# Shaping a minibinder against a Hahella MvaT domain protein

An arginine in a loop, surrounded by acidic binder side chains, marks this site on the MvaT DNA-binding domain-containing protein from Hahella. The site also takes in a hydrophobic helical surface.

Target: MNKLSAYIEAKAAYEDLKKKIEALESDESVKKNLEFQKKLQDLMDKYGVSKEDVVRMWKKDEKPSATDKRRGVRPLKVYKNPHTDEVVKTRGGNHKVLNEWRGKYGKETVDSWIS

Starting 92-residue minibinder: SVNPPEMFLNMINALRTLFGGLGPYILEEIEEMEKDVKDNEDNPNPELVRDDILEFMRDLLKEIKDNGKDILADFLEDLIDLFKEKFEIIFN

The predicted pose of the binder on its target:
């Protein structure tokens, strides 16, 4: 193995990564996301919380009935399209099929189909 | 700046990283929000995304409070405020 060649390859790879990082750091979308991540980390530091700590803090005094794993925290909503009999079950309002129906029939009409 | 779906996906990823381990149905709900953002990338509905995220966080906060997890509840309240601040930047 030629150690000089290995050094040259490693140095070239390092310089390539450095250039990619510099280009990304100047991107406005990347800047805004990094600012968000920094504020998030500052908040976690304020409370002494790492991502693993949230799960640990939740489970420390866990009771079986208090952690019913059969449901999320938002209720499941059921929409039935009376024109096609198609059914959408979703917890959120930003469902692709619901948005297609809202474009075709109007938002208020589709929202009235909830059961 | 010009790609609100990427910003929303990063916010949802933060929720998945922090809270996804609380249970498989909580993780599934977070991943549903992520899927909905991706599914609507060509015709985004940013107000609907904001509403989904905030509704999830508020309902999660209620569950945390009902279980007496006071420090975690305080953290999530401030996290909701941070998310609201980011939504103002996206919409204004």
């Amino acid at each position: 193995m030629n150690k000089l060649s290995a050094y040259i390859e490693a140095k070239a790879a390092y310089e390539d990564l450095k250039k990619k990082i510099e280009a990304l750091e100047s991107d406005e979308s990347v800047k805004k996301n990094l600012e968000f991540q920094k504020k998030l980390q500052d908040l976690m530091d304020k409370y002494g919380v790492s991502k693993e700590d949230v799960v640990r803090m939740w489970k420390k005094d866990e009771k079986p009935s208090a952690t019913d794993k059969r449901r999320g925290v938002r209720p499941l909503k059921v929409y039935k399209n009376p024109h096609t009999d198609e059914v959408v079950k979703t917890r959120g309002g930003n469902h692709k099929v619901l948005n297609e129906w809202r474009g075709k029939y109007g938002k208020e009409t589709v929202d009235s189909w909830i059961s | 700046s010009v790609n609100p779906p990427e910003m929303f996906l990063n916010m949802i990823n933060a929720l998945r990283t922090l809270f996804g381990g609380l249970g498989p149905y909580i993780l599934e709900e977070i991943e549903e929000m992520e899927k909905d953002v991706k599914d609507n990338e060509d015709n985004p509905n940013p107000e609907l995304v904001r509403d989904d995220i905030l509704e999830f966080m508020r309902d999660l906060l209620k569950e945390i409070k009902d279980n007496g997890k006071d420090i975690l509840a305080d953290f999530l309240e401030d996290l909701i405020d941070l998310f609201k601040e980011k939504f103002e930047i996206i919409f204004n």

All structures and outcomes here come from computation, not measurement. Changes are always to binder residues, and the partners they touch belong to the target. Each variant is compared with the current lead, initially the starting design.

## Phe19Val + Glu29Tyr + Phe75Val

What if two phenylalanines shrink and an acid turns aromatic? Phe19 touches Val54, Phe75 rests on Leu43, Met44 and Tyr47, and Glu29 pairs with Arg74.

Computed binding goes down sharply. No reliable pose emerges, so lost packing and charge pairing are only plausible causes.

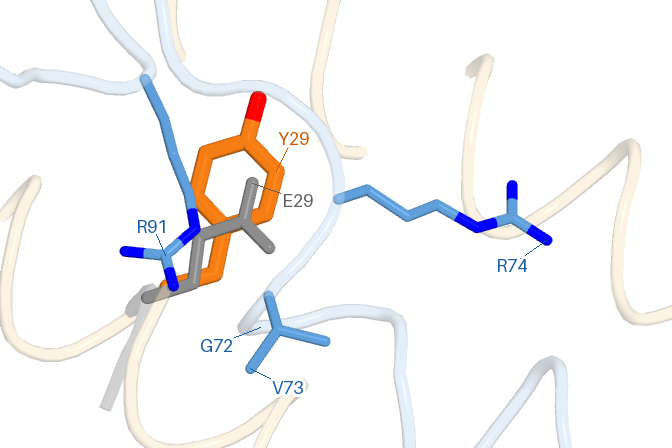
Glu29Tyr near target Arg74 and Arg91, with the old side chain gray, the new one orange and target residues blue. Here and below, any dashes link polar atoms that lie close in one sampled model; the text counts only contacts that most of the models share.

## Glu29Asp + Ile71Val + Lys86Gln

Does a shorter acid suit target Arg74? Besides Glu29, this alters Ile71, on Met57, and Lys86, which pairs with Glu35 but lies near Lys39.

The modelled interface improves, making this the current lead. Asp29 keeps the salt bridge, Val71 still touches Met57, and Gln86 rests on Phe36. Removing repulsion from target Lys39 may contribute.

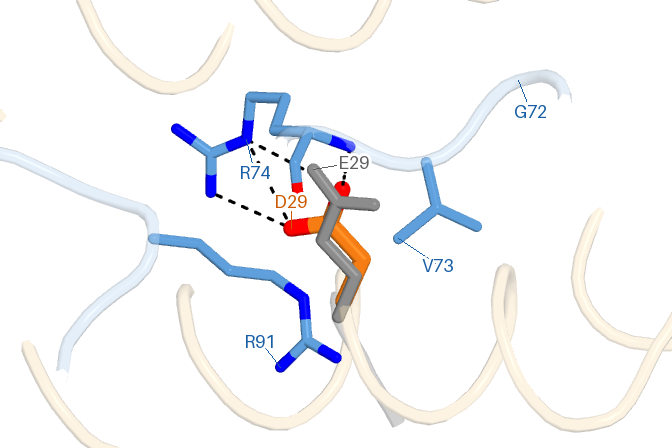
Glu29Asp beside target Val73, Arg74 and Arg91.

## Asn10Val + Asp29Glu + Lys69Leu

Can hydrophobic contacts replace hydrogen bonds while Asp29, on Arg74, lengthens again? Asn10 bonds to Asn33 and Gln37, and Lys69 to the backbone of Trp58 and Lys60.

The set is predicted to be harmless but is not kept. Val10 meets Phe36 and Leu69 meets Met57 and Trp58, perhaps offsetting the lost bonds. Glu29 retains the salt bridge.

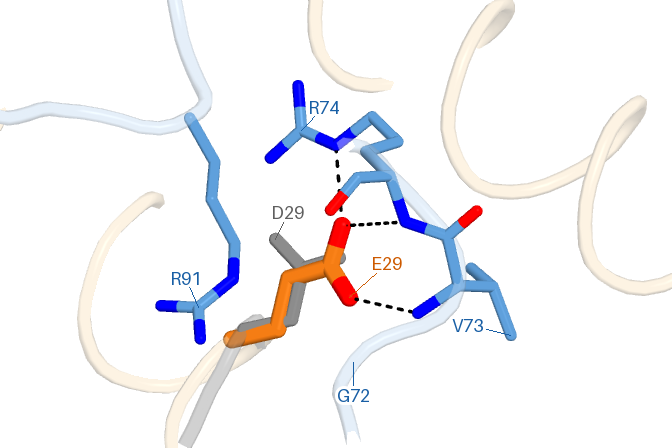
Asp29Glu beside target Val73, Arg74 and Arg91.

## Ile64Met + Asn67Arg + Val71Ile

What do longer side chains do around target Trp58? Ile64 and Asn67 lie against it, and Val71 touches Met57.

They are expected to help, and all carry forward. Those contacts persist while Arg67 adds a salt bridge to Glu62, a plausible source of the gain.

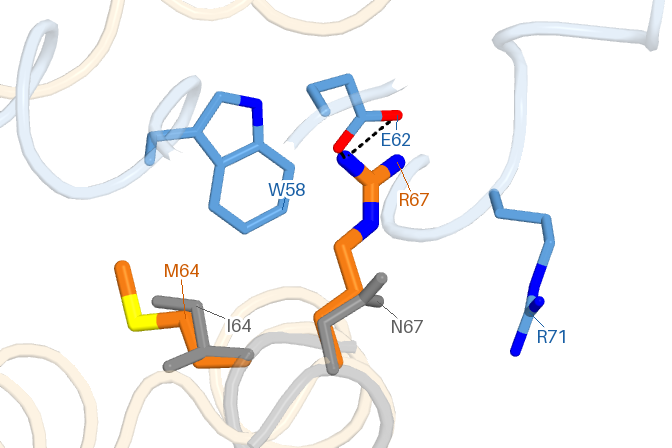
Asn67Arg and Ile64Met near target Trp58 and Glu62.

## Ala14Leu + Asp29Ser + Asp52Ser

Can serines replace two aspartates while Ala14, on Phe36, grows? Both acids pair with Arg74, and Asp52 also bonds to the backbone of Gly93 and Asn94.

Computed binding goes down. Leu14 reaches Leu40, but the serines lose both salt bridges, which probably outweighs the added packing.

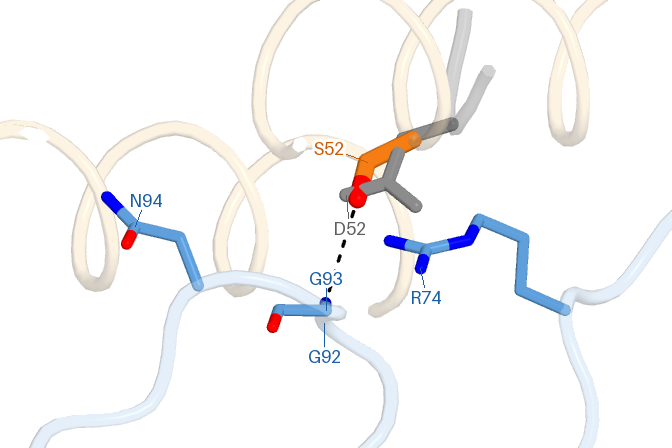
Asp52Ser near target Arg74, Gly93 and Asn94.

## Leu18Val + Asp59Leu + Phe83Tyr

How does the binder fare with a smaller residue 18, a hydrophobic 59 and a hydroxyl on 83? Leu18 touches Met44, Asp59 grazes Arg74, and Phe83 meets Phe36.

This variant is predicted to improve binding and becomes the current lead. Val18 sits on Leu40, Leu59 on Arg74 and Tyr83 on Phe36. Better packing may be responsible, though no change is isolated.

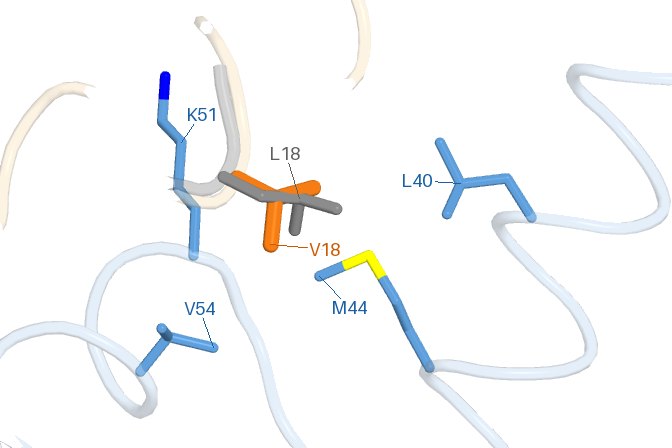
Leu18Val among target Leu40, Met44, Lys51 and Val54.

## Tyr25Thr + Leu48Asn + Leu79Trp

What follows from trimming Tyr25 and replacing two leucines? Tyr25 lies along the target loop from Thr67 to Val73, Leu48 touches Gly93 and Asn94, and Leu79 touches Leu43.

The modelled interface deteriorates. Asn48 adds hydrogen bonds and Trp79 reaches Leu40, but Thr25 keeps only Val73, suggesting that the ring's broad coverage matters.

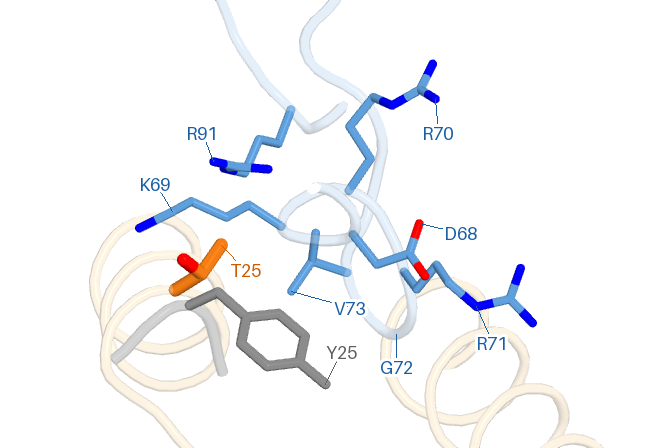
Tyr25Thr beside the target loop from Asp68 to Val73.

## Met33Arg + Asp52Glu + Glu85Gly

Will target Arg74 accept another arginine and a longer acid, with glycine at binder position 85? Met33 and Asp52 both contact Arg74, while Glu85 only brushes Lys39.

The changes are expected to hurt. Arg33 brings like charges together, Glu52 keeps its salt bridge but loses the Asn94 backbone bond, and Gly85 has no stable partner. Repulsion or a loosened helix could contribute.

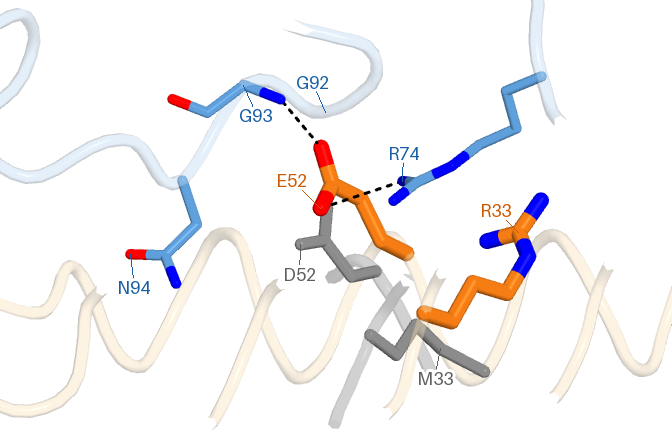
Asp52Glu and Met33Arg near target Arg74 and Asn94.

## Asn40Lys + Leu59Ile + Leu82Met

What comes of a new lysine and two conservative swaps? Asn40 bonds to Asn99 and the Asn94 backbone, Leu59 touches Arg74, and Leu82 meets Phe36, Lys39 and Leu40.

Computed binding falls steeply. Lys40 trades those bonds for another to Asn94, while Ile59 and Met82 keep their partners. The contacts do not explain so large a drop.

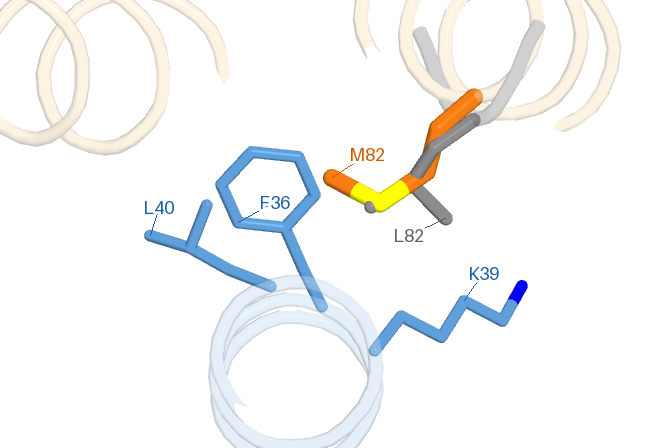
Leu82Met against target Phe36, Lys39 and Leu40.

## Ser1His + Glu28Trp + Arg67Tyr

Can rings stand in for polar side chains? Ser1 hardly reaches the target, binder Glu28 pairs with Arg71, and Arg67 pairs with Glu62 and Asp68.

The set is predicted to be very harmful. His1 stays peripheral, Trp28 finds no lasting contact, and Tyr67 only grazes Arg71. The lost salt bridges are the likely cost.

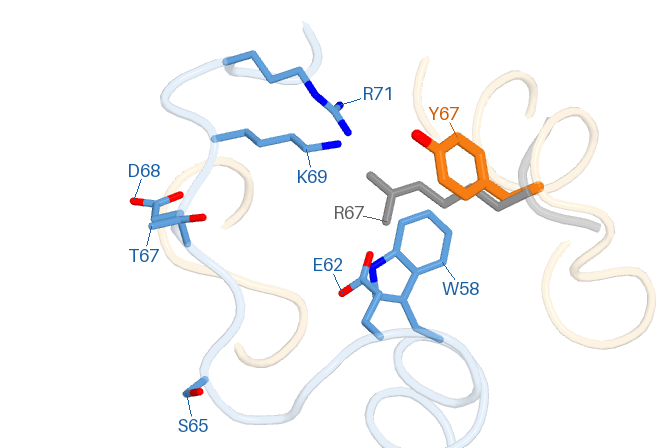
Arg67Tyr near target Trp58, Glu62, Asp68 and Arg71.

## Tyr25Gln + Asp29Trp + Asn45Ser

What if the aromatic ring moves from position 25 to 29 and Asn45 shrinks? Tyr25 covers the target loop, Asp29 pairs with Arg74, and Asn45 skims Asn94 and Asn99.

This is predicted to impair binding. Gln25 touches only Val73, Trp29 lies on Arg74 and Arg91, and Ser45 remains marginal. Bulk apparently cannot make up for lost coverage and charge.

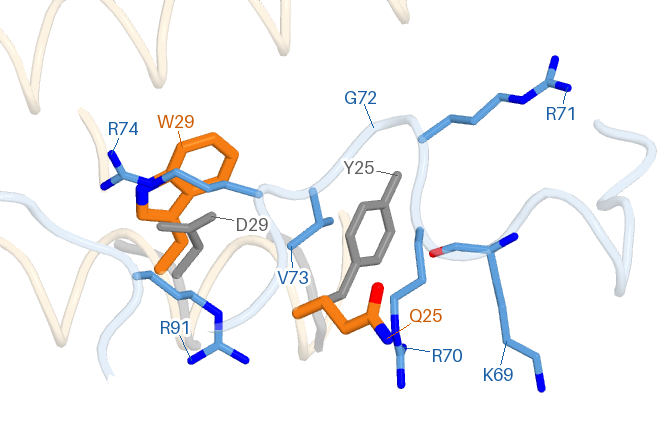
Asp29Trp and Tyr25Gln near target Val73, Arg74 and Arg91.

## Asn45Thr + Lys69Glu + Asp74Phe

How does charge reversal at 69 fare alongside a new threonine and phenylalanine? Binder Lys69 bonds to backbone around Trp58 and pairs with Glu62, Asp74 touches Tyr47, and Asn45 skims Asn94.

The modelled interface worsens. Thr45 bonds to Asn94 and Phe74 keeps Tyr47, but Glu69 merely brushes Met57. An acid probably suits neither the target's backbone carbonyls nor its Glu62.

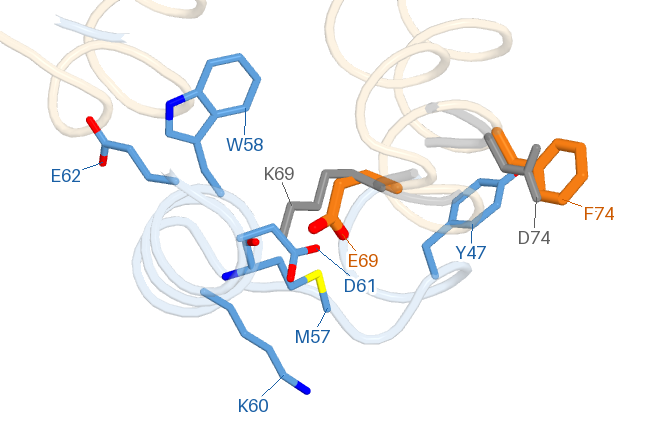
Lys69Glu and Asp74Phe with target Tyr47, Trp58 and Glu62.

## Val2Glu + Val18Ser + Tyr25Gln

Can these packing residues become more polar? Val2 touches target Glu28 and Lys32, Val18 touches Leu40, and Tyr25 spans the loop.

Computed binding drops. Glu2 and Ser18 make only glancing contact, and Gln25 reaches just target Lys69 and Arg70. Reduced packing is the likely reason.

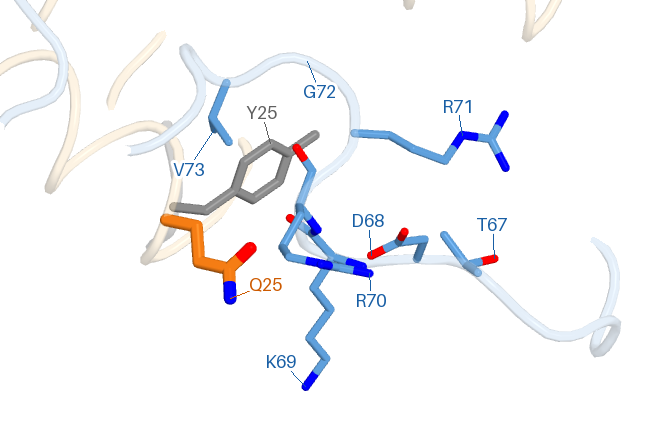
Tyr25Gln beside the target loop from Thr67 to Val73.

## Val2Ile + Glu55Asp + Leu59Asp

What do aspartates at 55 and 59 do, together with a larger residue 2? Glu55 pairs with Lys77, Leu59 touches Arg74, and Val2 meets target Glu28 and Lys32.

Computed binding is about level, and the current lead stays. Ile2 keeps target Glu28 while both aspartates barely reach Arg74, suggesting that these positions are tolerant.

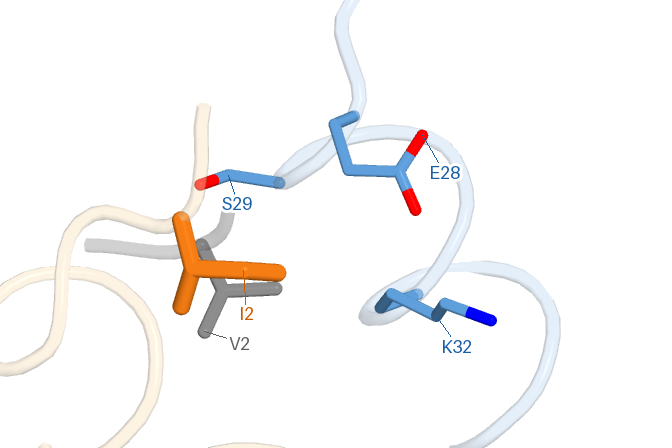
Val2Ile near target Glu28, Ser29 and Lys32.

## Asn40Tyr + Lys69Leu + Phe75Trp

Does more hydrophobic bulk suit the site? Asn40 bonds to Asn94 and Asn99, Lys69 to backbone around Trp58, and Phe75 rests on Leu43, Met44 and Tyr47.

The combination is expected to hurt. Trp75 adds Val54, but Tyr40 loses steady contact and Leu69 keeps only Trp58. Lost polar bonds may be responsible, although Leu69 is tolerated in an earlier combination.

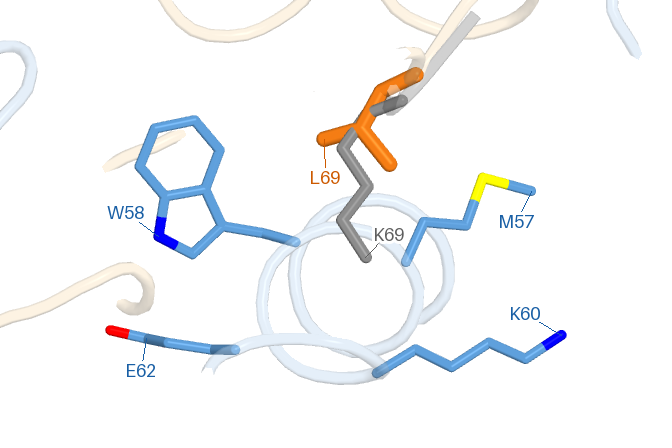
Lys69Leu near target Met57, Trp58, Lys60 and Glu62.

## Asp29Ser + Glu32Asp + Met33Tyr

What happens when two acidic residues shrink and their neighbour turns aromatic? Asp29 and Met33 contact Arg74, while Glu32 bonds to Thr90 and pairs with Arg91.

The modelled interface deteriorates greatly. Ser29 loses its salt bridge, Asp32 keeps only its pairing with Arg91, and Tyr33 shifts onto Arg91. The thinner polar network probably accounts for this.

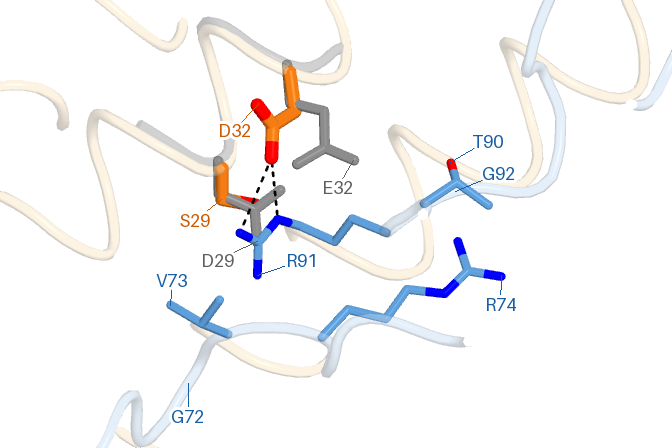
Asp29Ser and Glu32Asp near target Arg74, Thr90 and Arg91.

## What does this target want from a binder?

The best design carries Leu18Val + Glu29Asp + Asp59Leu + Ile64Met + Asn67Arg + Phe83Tyr + Lys86Gln. Its interface is confidently modelled, and its predicted binding is far better than that of the start.

Final design: SVNPPEMFLNMINALRTVFGGLGPYILEDIEEMEKDVKDNEDNPNPELVRDDILEFMRLLLKEMKDRGKDILADFLEDLIDLYKEQFEIIFN

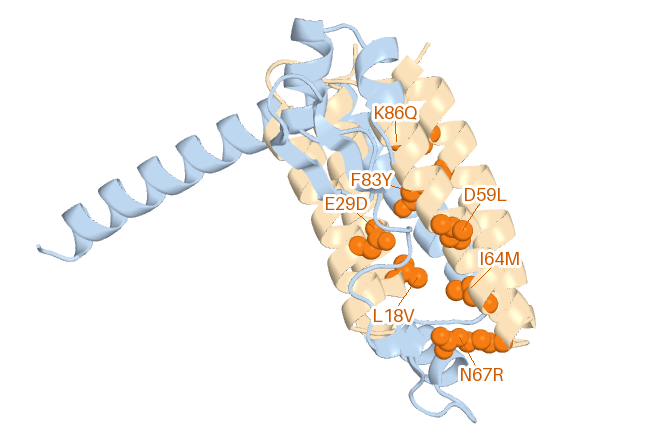
The final complex, with the target pale blue, the binder pale orange and side chains that differ from the start as orange spheres.

Because changes come in groups, preferences at single positions are inferences. Along the target's basic stretches, the predictions favor an acid at binder position 29 and aspartate at 52 for Arg74, glutamate at 32 for Arg91, and glutamate at 28 for Arg71. They also favor the binder's broad Tyr25 ring and hydrogen-bonding Asn40.

Near target Trp58 and Glu62, the preferred charge reverses, with binder Arg67 and Lys69 combining packing and salt bridges. Binder positions 18, 19, 75, 82 and 83 cover the target's helical surface with hydrophobic or aromatic side chains.

The predictions disfavor removing the acids at 29 and 52, placing a positive charge beside target Arg74, shrinking Tyr25, and trading well-paired polar residues for aromatic bulk.